Q: The target is an AraC family transcriptional regulator from Bradyrhizobium: MKWKGRHADIMARFEEALAVRNEGHLNLSGLCATIGVPERTLRLCCAEFLGISPGRYHLLRRLNRARSALRRANPDTASVSEIARDHQFTELGRFAVAYRAVFGETPSSTLRRVSNGTE

The starting nanobody, numbered sequentially along its chain, is: QVQLVESGGGLVQAGGSLRLSCAASRRLSSLTAMAWFRQAPGKEREFVAKIYIRGGVATYGDSVKGRFTISRDKGKNTVYLQMDSLKPEDTAVYYCAAFEFFGAAGDPEDADYWGQGTQVTVSS

A: All structures and effects described here are computed, not measured, and come from assessing the interface of predicted complexes.

Q: What does Y52R+R54K+G103N+D110S do to the binder?

A: In CDR2, Y52 hydrogen-bonds to target E15 and touches L50, while R54 lies against target F49, L50 and G51. In CDR3, the G103 backbone bonds to target Y57, and D110 pairs with target R61 and R65. Predicted affinity decreases, so the starting design remains the reference. No reliable pose emerges to show which change is responsible.

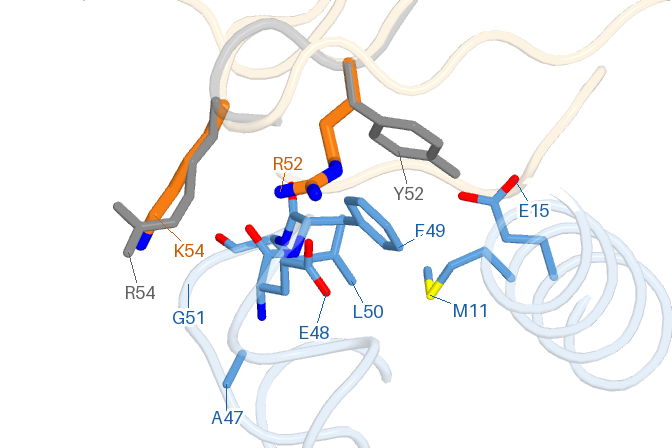
Y52R and R54K are overlaid on the earlier pose near target E15, F49 and L50, with old side chains gray, new ones orange and target residues blue. Dashes in these pictures mark polar contacts in a single prediction; a bond that most other predictions lack is treated as absent in the text.

Q: What about K50A?

A: Binder K50, in CDR2, forms a salt bridge with target E15. Alanine is predicted to diminish binding. The variant cannot be placed with confidence, but losing that charge pair is a plausible cause.

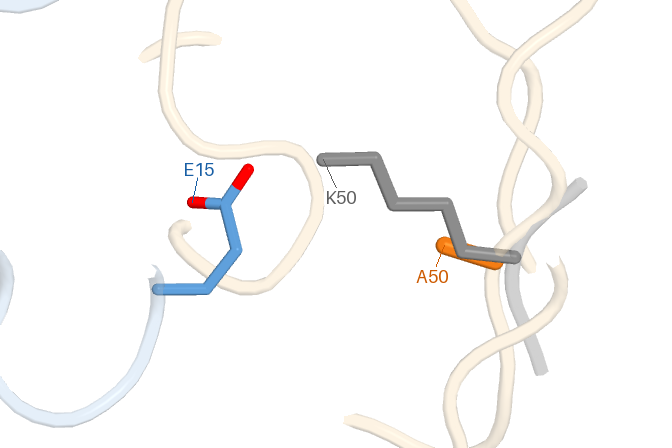
K50A is shown with target E15.

Q: And F102T?

A: This CDR3 phenylalanine rests against target Y57 and L60. Predicted affinity increases, making this the new reference. Threonine keeps the contact with target Y57 and touches R61 instead of L60, suggesting that a compact side chain fits better against this helix.

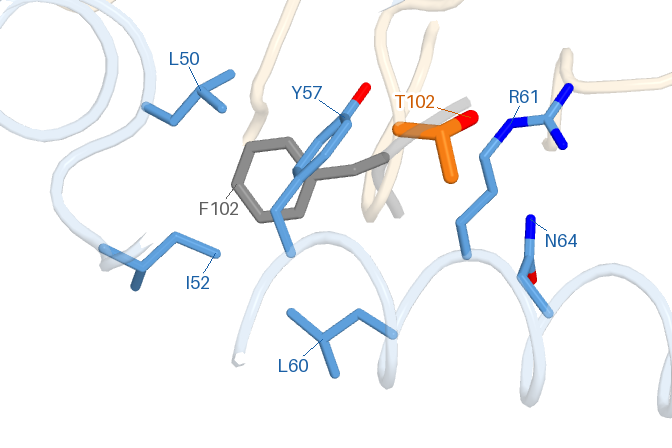
F102T is shown with target Y57, L60, R61 and N64.

Q: How does G103R fare?

A: Binder G103 hydrogen-bonds through its backbone to target Y57. The change is predicted to diminish binding and is dropped. Its pose is uncertain, though a long, positive side chain probably suits neither the available space nor the target's nearby arginines.

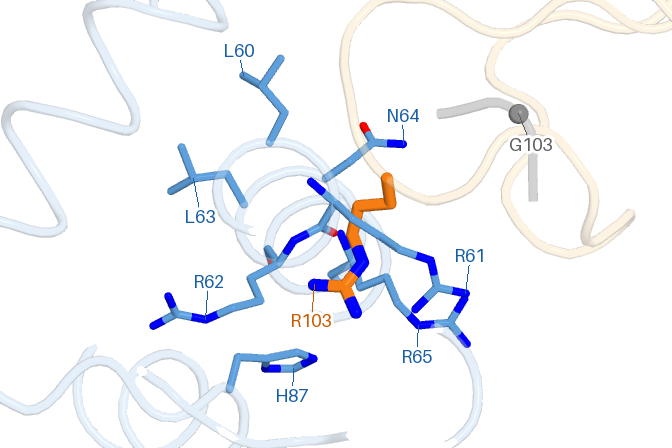
G103R is overlaid on the earlier pose near target R61, N64 and R65.

Q: What happens with Y52T+G103P+A104V+D110H?

A: In the reference, Y52 contacts target M11, F49 and L50 and bonds to E15. The G103 and A104 backbones bond to target Y57 and E15 respectively, and D110 pairs with target R61 and R65. Predicted affinity decreases sharply. With no dependable pose, the loss cannot be traced to any one change.

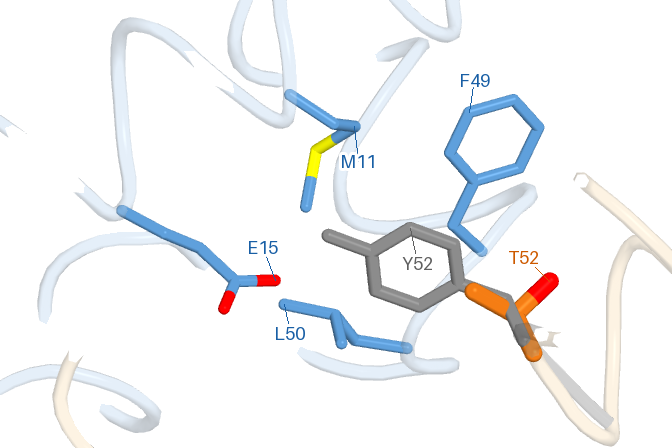
Y52T is overlaid on the earlier pose beside target M11, E15, F49 and L50.

Q: What does F99N do?

A: F99, in CDR3, has no consistent contact with the target. Asparagine is predicted to boost binding and joins the reference. It makes no consistent contact either, but binder T102 now reaches target N64, while binder D107 and E109 lose their salt bridges to target R65. The loop may settle differently, though the contacts alone do not explain the gain.

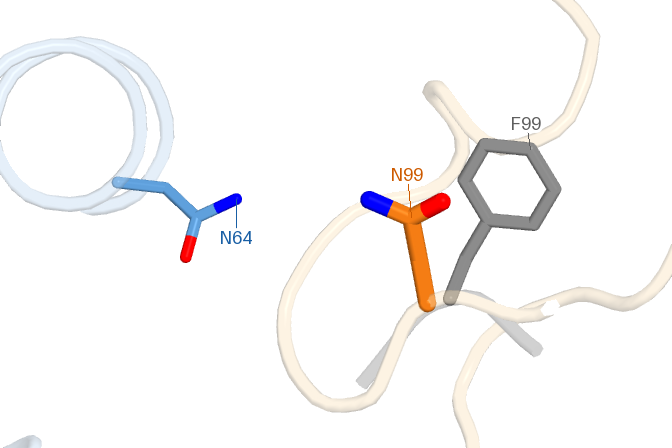
F99N is shown with target N64.

Q: How about Y52W+R54K+F101Y+G103F?

A: Binder Y52 and G103 have the contacts described earlier. R54 bonds to the target's A47 backbone and lies along E48 through G51, and F101 sits against target V102 and F103. This round is predicted to diminish binding greatly. W52 and Y101 keep the same packing partners, but the hydrogen bonds from binder positions 52, 54 and 103 disappear, and K54 reaches only target E48 and F49. Those losses may together account for the drop.

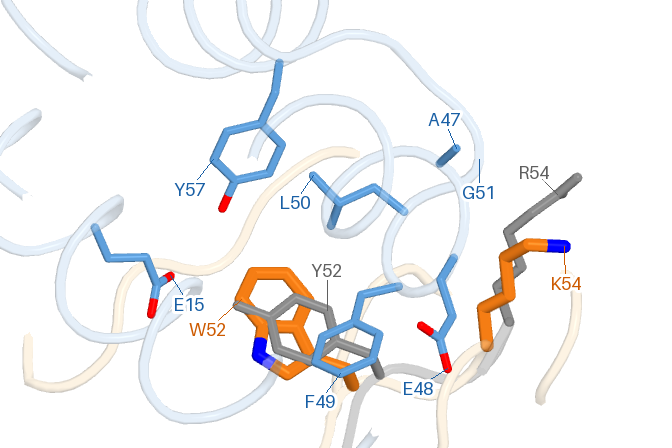
R54K and Y52W are shown with target E15, A47, E48, F49 and L50.

Q: And Y52M+A58T+F101M+D112Y?

A: Binder Y52 bonds to target E15, A58 grazes target A8, and F101 meets target V102 and F103. D112 bonds to target N64 and pairs with R67. Predicted affinity decreases, and the nanobody docks differently. M52 touches target M11, F49, L50 and Y57, M101 only brushes target A12 and E16, and T58 and Y112 find no lasting partner. Removing several anchors at once probably lets the binder shift.

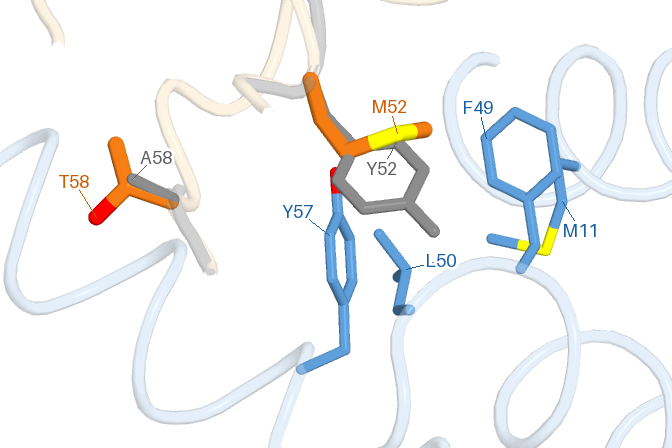
Y52M and A58T are shown with target M11, F49, L50 and Y57, with the old binder overlaid on the new pose.

Q: What does D110Y do alone?

A: Binder D110 now has a salt bridge to target R65. Tyrosine is predicted to diminish binding, so the reference stands. It hydrogen-bonds to target R65 and leans on R65 and S68. Elsewhere, binder T102 gains target L60, and D112 loses its bond to target N64. The new contacts apparently do not repay the lost ones.

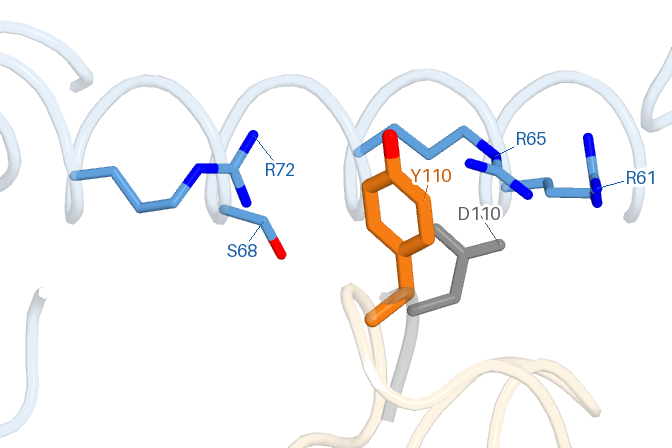
D110Y is shown with target R61, R65, S68 and R72.

Q: What about G55P+A104E+E109L+D110Y?

A: The binder's G55 backbone bonds to target K4, and A104 skims target E15, Y57 and R61. E109 has no stable partner, and D110 pairs with target R65. Predicted affinity increases greatly, and all four changes enter the reference.

P55 keeps the backbone bond and adds contact with target F49. E104 forms salt bridges with target R61 and R65, despite lying near the like-charged E15. L109 rests on target R72, and Y110 on target R65 and S68. Some CDR2 packing on target A8, M11 and L50 is lost. E104 may take over the charge pairing of D110, making tyrosine affordable there, but no change is isolated as the cause.

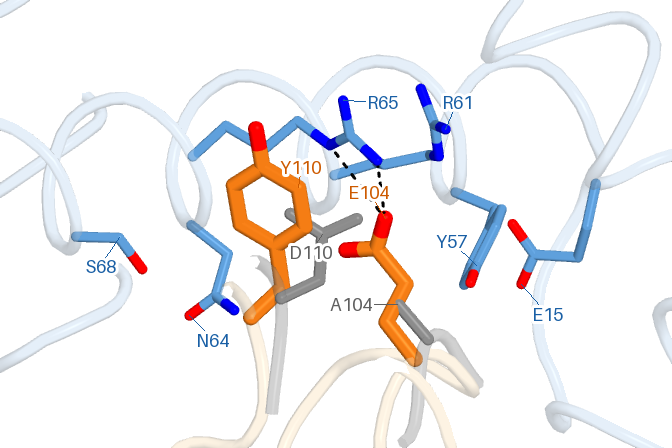
A104E and D110Y are shown with target E15, R61, R65 and S68.

Q: How does V57E+T102N+L109M+D112A turn out?

A: Binder V57 touches target K4 and F49, and T102 fits against target Y57, R61 and N64. L109 meets target R72, and D112 bonds to target N64. Predicted affinity decreases steeply. E57 retains only target F49, N102 retains only target Y57, and P55 loses its bond to target K4. New backbone hydrogen bonds, linking M109, Y110 and A112 to the target's N64 to R72 stretch, seem unable to compensate.

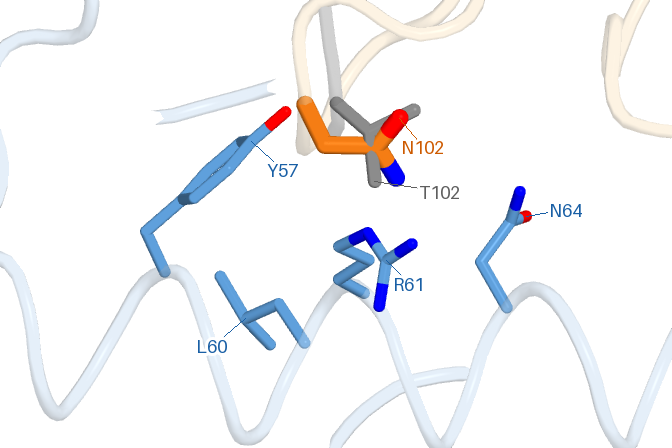
T102N is shown with target Y57, L60, R61 and N64.

Q: And Y110N?

A: Binder Y110 lies against target R65 and S68. Predicted affinity is about the same, and the reference keeps tyrosine. Asparagine still touches target R65, so the ring appears dispensable.

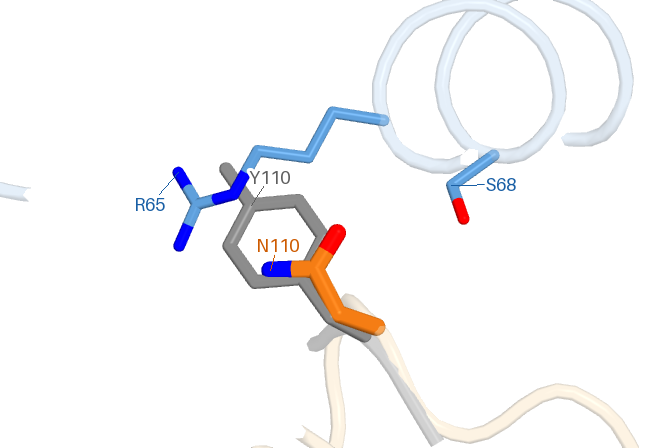
Y110N is shown with target R65 and S68.

Q: What about L109Q?

A: Binder L109 rests on target R72. Predicted binding is essentially unchanged, and leucine stays. Glutamine only grazes target S68 and R72, suggesting that this packing contributes little.

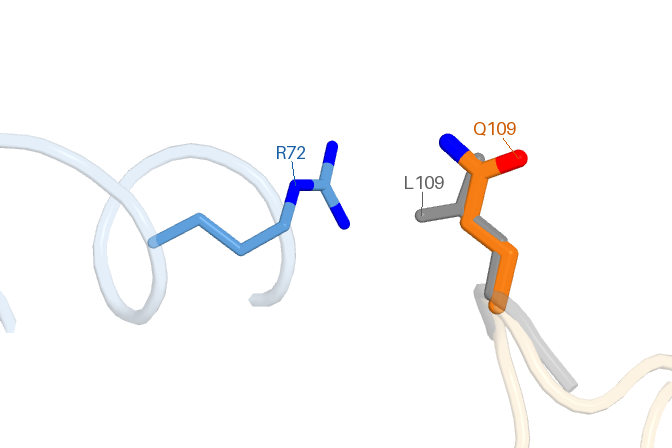
L109Q is shown with target R72.

Q: What does T102G do?

A: Binder T102 sits against target Y57, R61 and N64. Glycine is predicted to diminish binding severely. Only a faint contact with target Y57 remains, so lost packing is the likely cause, perhaps along with a looser loop.

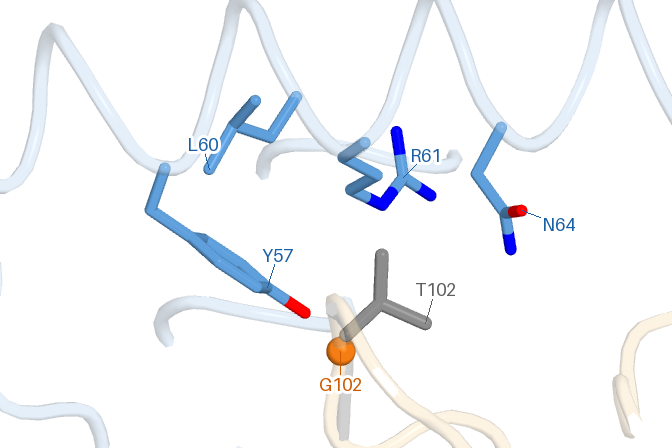
T102G is shown with target Y57, L60, R61 and N64.

Q: How does Y52F+V57Y+F101Q+L109I fare?

A: Binder Y52 touches target F49 and L50, and V57 touches target K4 and F49. F101 covers target L60, V102 and F103, and L109 meets target R72. Predicted affinity decreases by a wide margin. F52 loses target L50 and Q101 loses target F103, while the new tyrosine adds target A8 and I109 makes a backbone bond with target S68. Reduced hydrophobic packing at binder positions 52 and 101 may contribute, though the changes cannot be separated.

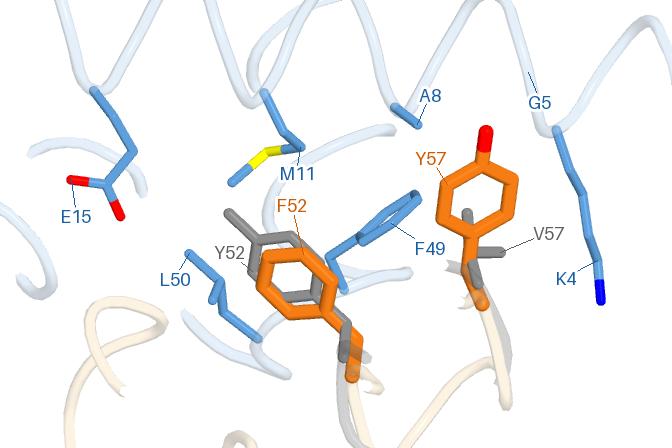
V57Y and Y52F are shown with target K4, A8, F49 and L50.

Q: Which design is best overall?

A: The one carrying G55P+F99N+T102's introduction by F102T, together with A104E+E109L+D110Y, has a predicted affinity far above that of the start: QVQLVESGGGLVQAGGSLRLSCAASRRLSSLTAMAWFRQAPGKEREFVAKIYIRPGVATYGDSVKGRFTISRDKGKNTVYLQMDSLKPEDTAVYYCAANEFTGEAGDPLYADYWGQGTQVTVSS

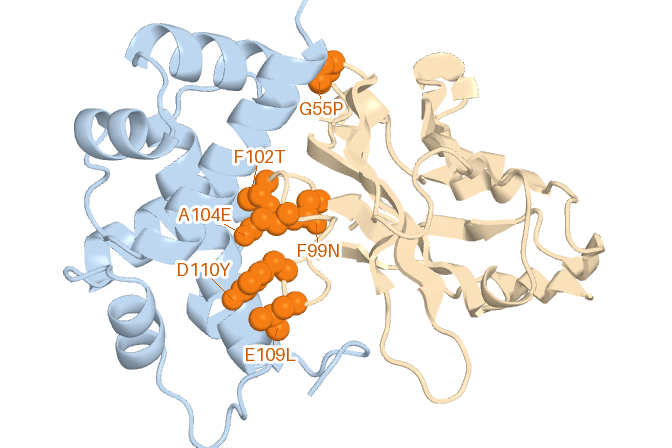
The whole final complex shows the target in pale blue and the binder in pale orange, with side chains that differ from the start as orange spheres.

Q: What does this target want from a binder?

A: The predictions favor a close CDR3 fit along the target helix bearing Y57, R61, N64 and R65. Threonine at binder position 102 does better than phenylalanine or glycine, and G103 supplies a backbone bond. An acidic side chain facing target R61 and R65 appears useful, provided in the best design by E104. Asparagine is preferred to phenylalanine at binder position 99, probably indirectly.

Around this core, the favored design keeps F101 on the target's hydrophobic L60, V102 and F103, and D112 bonded to target N64. Its Y52, R54, P55 and V57 gather around target F49. Binder positions 109 and 110 each tolerate a neutral polar replacement in that design.

The predictions argue against trimming binder K50 to alanine, adding bulk at 103, or removing the acid at 110 with no substitute nearby. Every round replacing binder Y52, R54, V57, F101 or D112 also lowers predicted affinity, although each is changed only alongside other residues.